An arginine on a target helix sits in the middle of this binding site, with a hydrophobic patch of strand residues on one side and more arginines farther along the helix. The target is the chi subunit of DNA polymerase III from Atopomonas, and the binder is a 118-residue nanobody. All structures and binding effects described here are computed predictions, with no experimental measurement behind them.

Target sequence: MSARVDFYIQGSDQAQQRLILACQIAGKAYRTGQRVHLYCRDQAQLNTLDELLWSLRDEAFFAHDSQPPYHAPITLGHSDDAPKADVLINLAPNIPAFVGQFPRIMELLNQEPEVIQSGRDNYRHYRQQGYDLHSHNL

Starting nanobody: QVQLVESGGGLVQPGGSLRLSCAASGFTFSRYFMNWYRQVPGQGLEWVTSINTSGSTAYADSVKGRFTVSRDNPKSTVSLQMNSLKPEDTGVYYCMAFLVSNLDYDHWGQGTQVTVSS

In silico complex, binder last:
């Protein structure tokens, strides 16, 4: 059986709100005992996300690694290195080469035209590869 | 029932301008992402520009600064103002619409020819 892919389509076109949503989803997954890898487009996005994770008031949520080697339950990256984890949260425009390692993938989209364009490409790719696809309008 | 009808194409000299229009019917226009694509001779379909439901836009690098997309929700139209046209802009221009809640379902127009030639 192919892994499950959930597309979450946020109604905002503000990049900051998309990253806040990613942190909230990672936090929920962490609190249920799941390990999460957040895949970022670049170091700048990773740095912003790292700062958002530190600014959250849930102190259990601050335990994360932003570069290899990965040991924390929440990890951030923008390279081909990824830990074994339960959930991949994709914030990049591309599907990472390691996507097949994850039993569950979450594609976080919003109303930014660039994000929607890459999200549509990724949706078609996952469908062509036989993934179990679900879409959610937030 | 859904229709997208492009107009405004034609023959123009390099450096000239054209304004394309796309009239939409059969759906709630204001809820749809609107897009322009083009089929350039010898190449596949190429994305040109998009405009979201709130008016935010994105452009292909090859047209930035020369093309401007706009939408008129009361009239159910999207327009493409094309300035400083080049021979490389020659092609069939298509209007395309989709609802973001359905990422894999597109509505396409029949296209309008743009020819940039001296």
């Amino acid at each position: 059986m192919s892994a499950r892919v959930d597309f979450y389509i946020q109604g905002s076109d503000q990049a900051q709100q998309r990253l806040i949503l990613a942190c909230q989803i990672a936090g929920k997954a962490y609190r249920t005992g799941q390990r999460v890898h957040l895949y970022c487009r670049d170091q700048a996005q990773l740095n912003t996300l790292d700062e958002l994770l530190w600014s959250l008031r849930d102190e259990a949520f601050f335990a994360h690694d932003s570069q290899p080697p990965y040991h924390a339950p929440i990890t951030l990256g923008h390279s081909d290195d990824a830990p074994k984890a339960d959930v991949l949260i994709n914030l990049a425009p591309n599907i990472p080469a390691f996507v097949g390692q994850f039993p569950r993938i979450m594609e976080l989209l919003n109303q930014e035209p660039e994000v929607i364009q890459s999200g549509r490409d990724n949706y078609r790719h996952y469908r062509q590869q036989g993934y179990d696809l679900h879409s959610h309008n937030l | 029932q859904v229709q997208l009808v492009e107009s405004g194409g034609g023959l123009v000299q390099p450096g000239g301008s054209l304004r394309l229009s796309c009239a939409a019917s059969g759906f709630t226009f204001s809820r749809y992402f609107m897009n322009w694509y083009r089929q350039v001779p010898g190449q596949g379909l190429e994305w040109v520009t998009s405009i979201n439901t709130s008016g935010s836009t994105a452009y292909a690098d090859s047209v930035k600064g020369r093309f401007t997309v706009s939408r008129d929700n009361p009239k159910s139209t999207v327009s493409l103002q094309m300035n400083s046209l080049k021979p490389e802009d020659t092609g069939v221009y298509y209007c395309m619409a989709f609802l973001v809640s359905n990422l894999d379902y597109d509505h396409w127009g029949q296209g309008t020819q743009v020819t940039v030639s001296s």

Residues are numbered sequentially along each chain, not by an antibody scheme. The central arginine is target Arg120, which meets Phe98, Asp106 and the backbone of Leu103 in the nanobody's CDR3 loop. The side chain of Leu103 rests on the hydrophobic patch, while CDR1 and CDR2 gather around target Gln111 and Pro113.

The first variant is Asp104Ile, in CDR3, where the aspartate lies against target Tyr123 and forms a salt bridge with Arg127. It ranks better than the start and is carried forward. Isoleucine touches both target residues, so added nonpolar contact probably makes up for the lost charge pair.

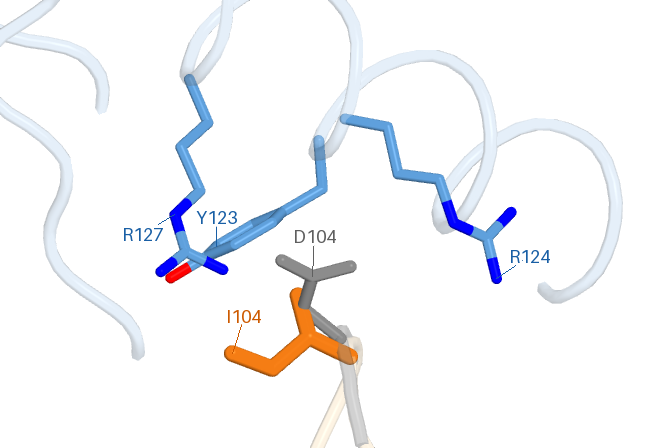
Asp104Ile, with the old side chain in gray, the new one in orange, and target Tyr123, Arg124 and Arg127 in blue. Dashes in these pictures mark polar contacts in a single prediction; the text goes by what most predictions agree on, which may be fewer bonds.

Phe33Asn+Tyr105Lys replaces a CDR1 ring resting on target Gln111 and Ile116, and a CDR3 tyrosine that grazes Arg120. Predicted affinity falls sharply against the best design so far. No reliable pose emerges; the lost ring, a positive charge near the target's arginines, or both could be responsible.

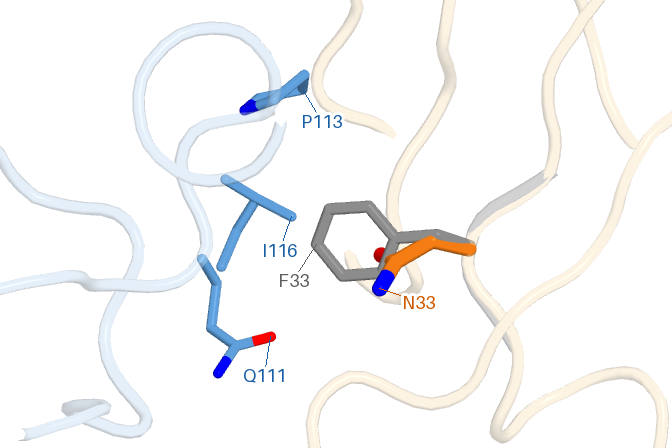
Phe33Asn, overlaid on the earlier pose, beside target Gln111, Pro113 and Ile116.

Tyr105Pro+Asp106Phe changes the same tyrosine and its neighbor, which forms salt bridges with target Arg120 and Arg124. This variant ranks far worse and cannot be placed with confidence. Phenylalanine cannot balance those charges, and proline may also distort the loop.

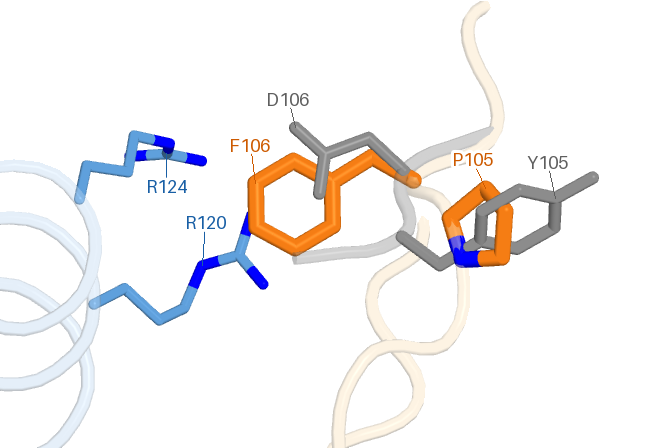
Tyr105Pro+Asp106Phe, overlaid on the earlier pose, near target Arg120 and Arg124.

Ser54Asn alters a CDR2 serine that only brushes target Asp13. It is a much poorer predicted binder, with an uncertain pose. So faint an original contact does not explain so large an effect.

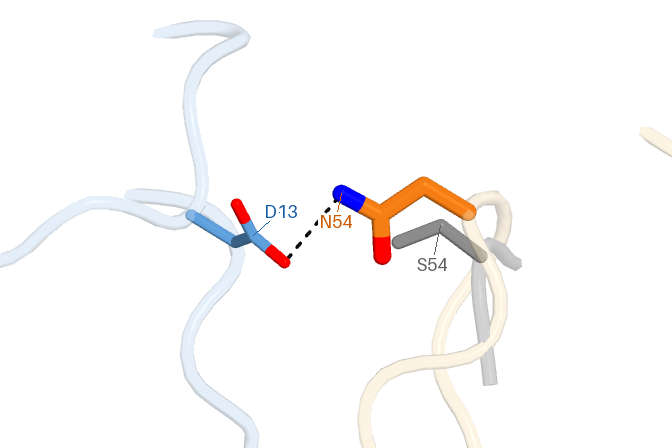
Ser54Asn beside target Asp13.

In Ser50Lys+Ala58Met, both in CDR2, the serine hardly reaches target Pro113, while the alanine sits against Pro113 and Glu114. The pair is predicted to destabilize the complex greatly. There is no dependable pose to inspect, but long side chains may not fit where the loop comes this close to the target.

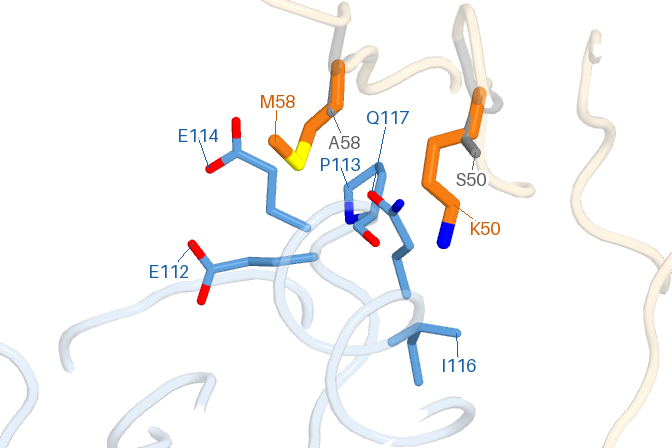
Ser50Lys+Ala58Met, overlaid on the earlier pose, around target Pro113, Glu114 and Gln117.

Ile104Asp+Asp106Glu returns aspartate to the position touching target Tyr123 and Arg127, and lengthens the acid paired with Arg120 and Arg124. It ranks worse, and its placement is unclear. Undoing the earlier gain could account for this, leaving the effect of Glu106 unknown.

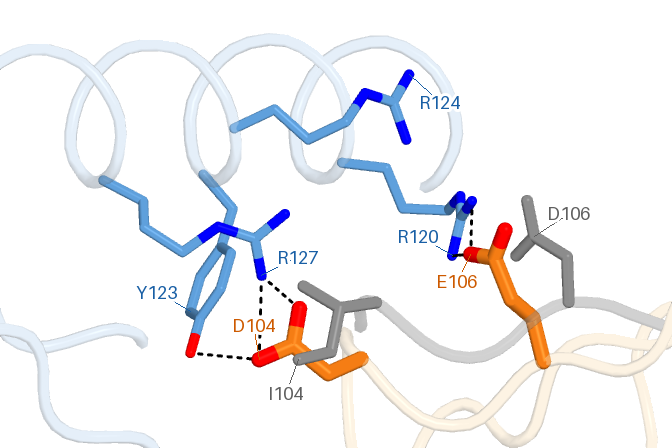
Ile104Asp+Asp106Glu with target Arg120, Tyr123, Arg124 and Arg127.

Phe98Arg+Ser101Pro changes a CDR3 ring lying on target Ile116 and Arg120, and a serine in marginal contact with Asn137. The variant is predicted to bind far worse and finds no convincing pose. An arginine facing target Arg120 would plausibly be repelled, though the proline may contribute too.

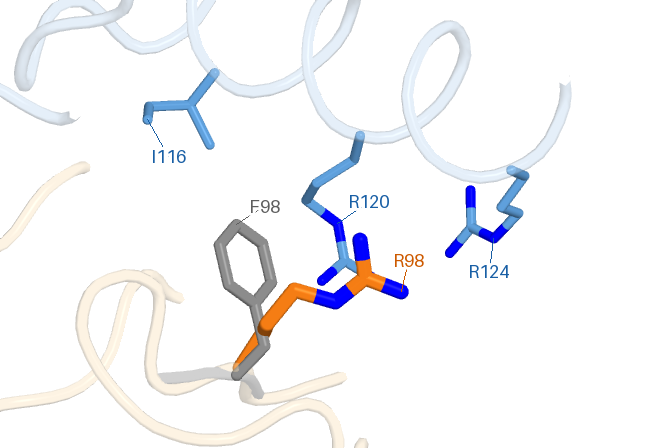
Phe98Arg, overlaid on the earlier pose, with target Ile116, Arg120 and Arg124.

Val100Pro+Ile104Glu replaces a CDR3 valine that touches target Ile116, and the isoleucine against Tyr123 and Arg127. Predicted affinity rises, making this the best design so far. Pro100 rests on target Gln111. Glu104 keeps the packing of isoleucine while adding a hydrogen bond to Tyr123 and a salt bridge with Arg127. Its extra methylene may let it combine packing and charge pairing better than aspartate does, and proline may stiffen the loop, but neither mutation is tested alone.

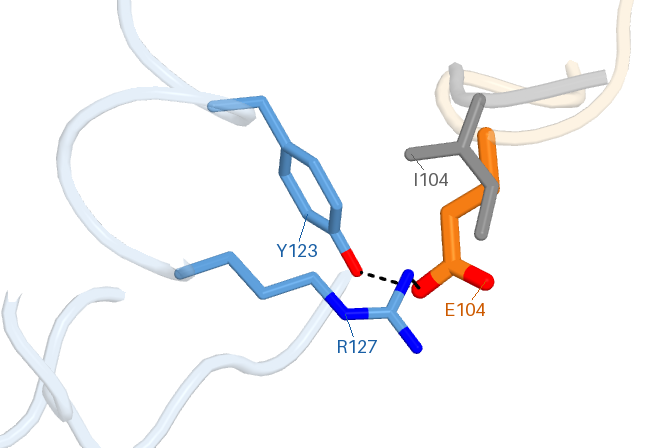
Ile104Glu beside target Tyr123 and Arg127.

Asn35Trp+Leu103Ile alters a CDR1 residue that skims target Gln117, along with the leucine seated on Phe7, Ile9, Leu109 and Tyr123. The result ranks far worse, without a trustworthy pose. Isoleucine branches closer to the backbone and may fit the patch poorly, or tryptophan may crowd its surroundings.

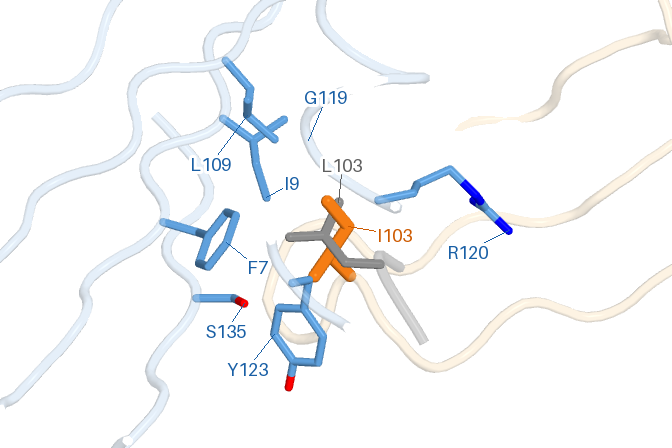
Leu103Ile among target Phe7, Ile9, Leu109 and Tyr123.

Ser54Gly removes the CDR2 side chain that lightly touches target Asp13. Predicted binding is essentially unchanged, and serine stays. Glycine makes no lasting target contact, which suggests that the hydroxyl is dispensable even though the larger asparagine is poorly tolerated.

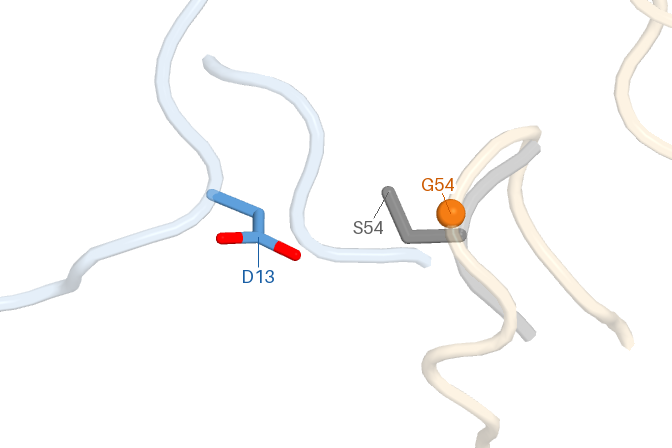
Ser54Gly beside target Asp13.

Phe98Trp enlarges the ring that lies against target Ile116 and Arg120. Predicted affinity falls steeply. Tryptophan touches the same residues, so the contacts alone give no explanation; its bulk may strain the fit of CDR3.

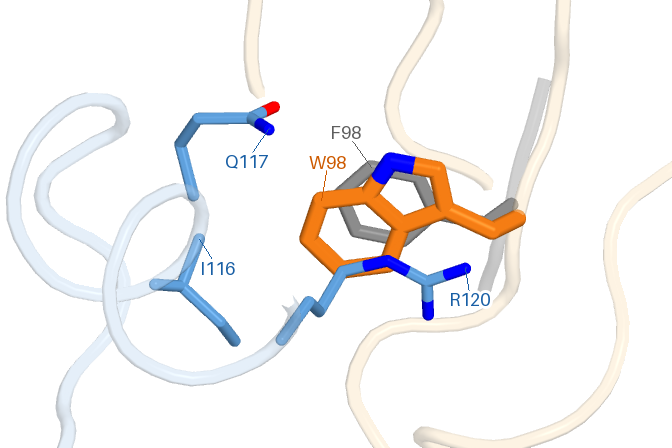
Phe98Trp with target Ile116, Gln117 and Arg120.

Leu103Tyr puts an aromatic ring where leucine covers the target's hydrophobic patch and hydrogen bonds through its backbone to Arg120. It is a far poorer predicted binder, and its position on the target is unresolved. A long, flat side chain with a polar tip probably fits this space less well.

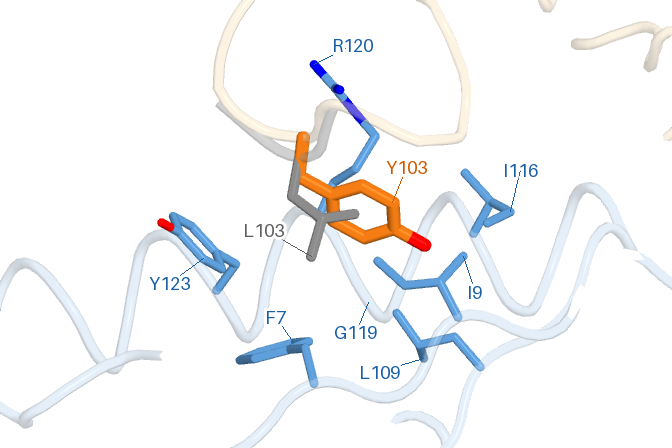
Leu103Tyr among target Phe7, Ile9, Leu109 and Tyr123.

Ser50Leu+Ser101Ala changes peripheral serines, the first near target Pro113 and Gln117, the second near Ile9 and Asn137. The variant ranks far worse. Leu50 now presses on Pro113, while Ala101 keeps the same faint contacts. These contacts do not explain the loss, although crowding at position 50 is possible.

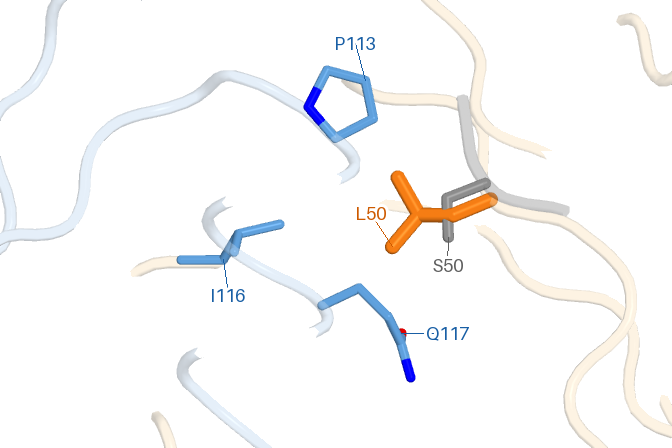
Ser50Leu with target Pro113, Ile116 and Gln117.

Ser50Trp+Leu99Asp changes that CDR2 serine again, together with a CDR3 leucine that just reaches target Arg120. This pair is predicted to bind much worse. The nanobody adopts a different pose, with Trp50 on target Ile20, Gln24 and Leu56, and Asp99 grazing Lys28. Tryptophan may be too large for the original arrangement, and its new contacts come with no predicted gain overall.

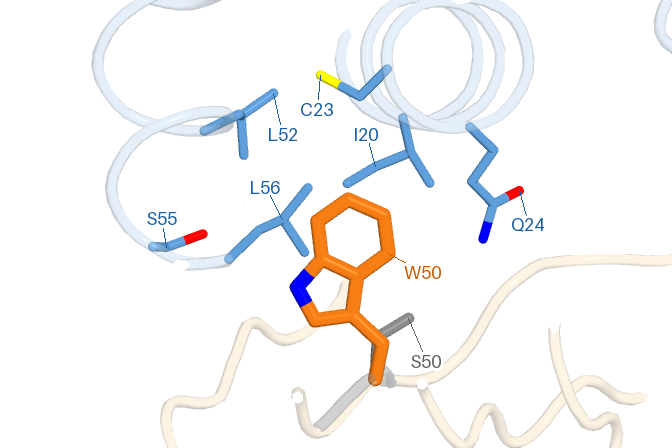
Ser50Trp, with the old binder overlaid on the new pose, near target Ile20, Gln24 and Leu56.

Phe33His+Tyr105Glu replaces the CDR1 ring on target Gln111 and Ile116, and the tyrosine at the edge of Arg120. It is predicted to stabilize the complex, and both mutations are kept. His33 lies against Gln111 and hydrogen bonds to it, while the backbone of Glu105 hydrogen bonds to Arg120. Unlike Phe33Asn+Tyr105Lys, this pair preserves a ring and brings negative charge toward the arginines. Either feature may help, though Glu105 shows no salt bridge.

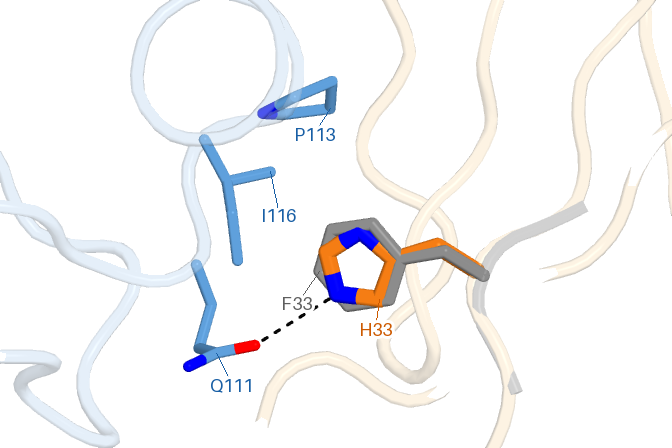
Phe33His beside target Gln111, Pro113 and Ile116.

Phe98Trp+Glu104Trp replaces the ring on target Ile116 and Arg120, and the glutamate bonded to Tyr123 and Arg127. It ranks far worse than the best design so far and yields no reliable pose. Phe98Trp is already unfavorable alone, so any added cost of losing the glutamate cannot be separated out.

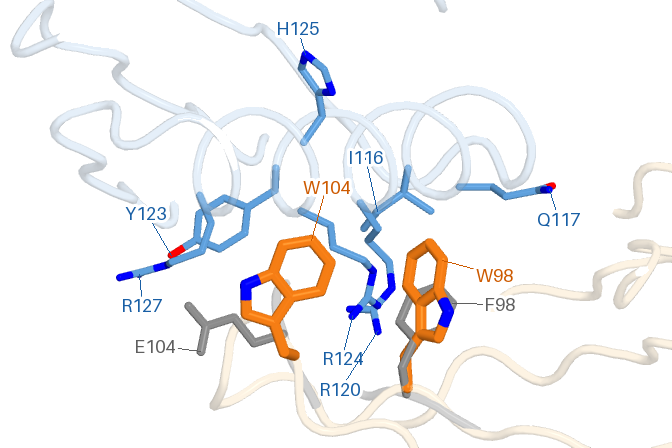
Phe98Trp+Glu104Trp, overlaid on the earlier pose, along target Ile116, Arg120, Tyr123 and Arg127.

Ser54Arg+Leu103Lys puts positive charges in place of the serine near target Asp13 and the leucine on the hydrophobic patch. Predicted affinity falls a long way, and the pose is uncertain. Burying lysine among nonpolar residues is probably costly, and position 54 may again resist a larger side chain.

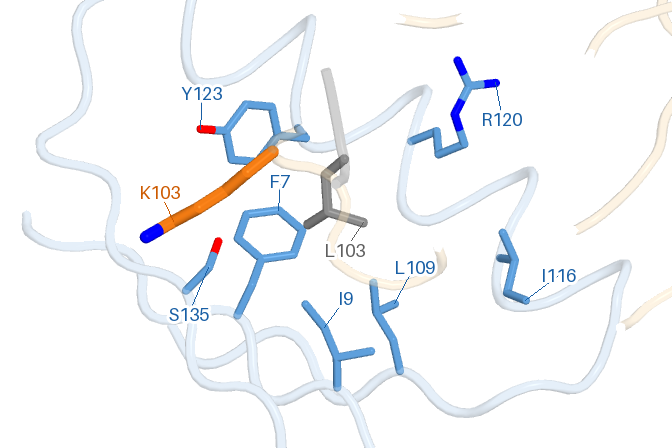
Leu103Lys among target Phe7, Ile9, Leu109 and Tyr123.

Leu103Tyr recurs, now alongside His33 and Glu105, with the leucine still seated on target Phe7, Ile9, Leu109 and Tyr123. Again it is predicted to bind far worse. Tyrosine keeps those contacts and the backbone hydrogen bond, and also leans on Arg120. Elsewhere, however, nanobody His33 and Pro100 lose their packing on target Gln111, and Glu104 loses its packing on Tyr123. The larger ring seems to fit only by displacing other parts of the interface.

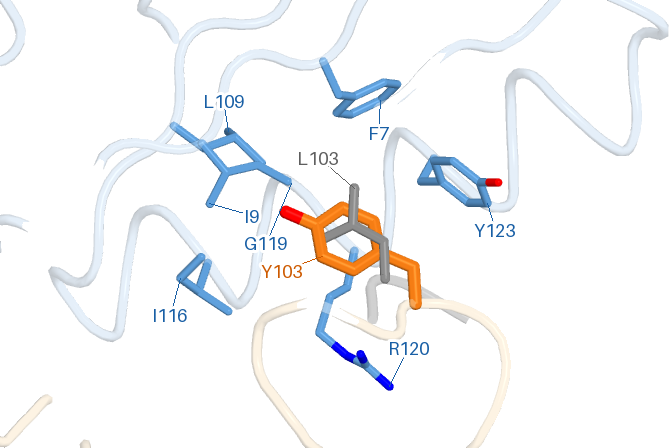
Leu103Tyr with target Phe7, Ile9, Leu109, Arg120 and Tyr123.

The best design overall carries Phe33His+Val100Pro+Asp104Glu+Tyr105Glu. It ranks far better than the start, and its interface is predicted with confidence.

Final nanobody: QVQLVESGGGLVQPGGSLRLSCAASGFTFSRYHMNWYRQVPGQGLEWVTSINTSGSTAYADSVKGRFTVSRDNPKSTVSLQMNSLKPEDTGVYYCMAFLPSNLEEDHWGQGTQVTVSS

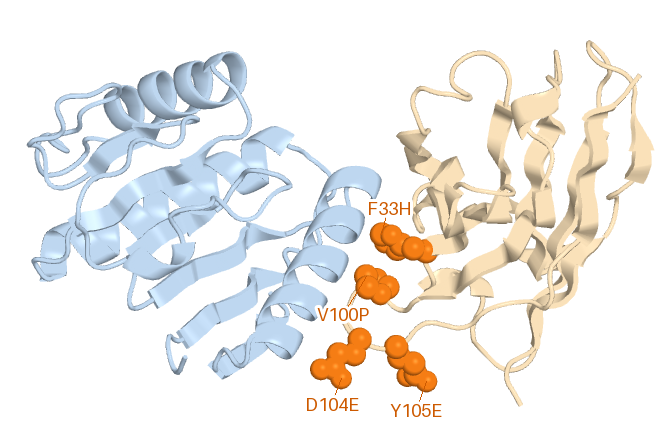
The whole final complex, with the target in pale blue, the nanobody in pale orange and the side chains that differ from the start as orange spheres.

Against this target, the predictions favor a CDR3 with closely fitted hydrophobic residues: leucine at 103 on target Phe7, Ile9, Leu109 and Tyr123, and phenylalanine at 98 on Ile116 and Arg120. Beside them they favor an acidic stretch, with Glu104 reaching target Tyr123 and Arg127, and Asp106 pairing with Arg120 and Arg124. Target Arg120 is also held by the backbone of nanobody Asn102, Leu103 and Glu105. Histidine at 33 and proline at 100 suit target Gln111, although each arrives with a second mutation. Nanobody Asn52 and Ser56, bonded to target Asp13, and Trp47, on Gln117, complete the interface but are never varied.

The predictions disfavor larger aromatic rings at 98 and 103, and asparagine at 54. Less certainly, since the evidence comes from paired mutations, they also argue against bulky residues at 50 and 58, the loss of the acid at 106, and positive charge facing the target's arginines or its hydrophobic patch.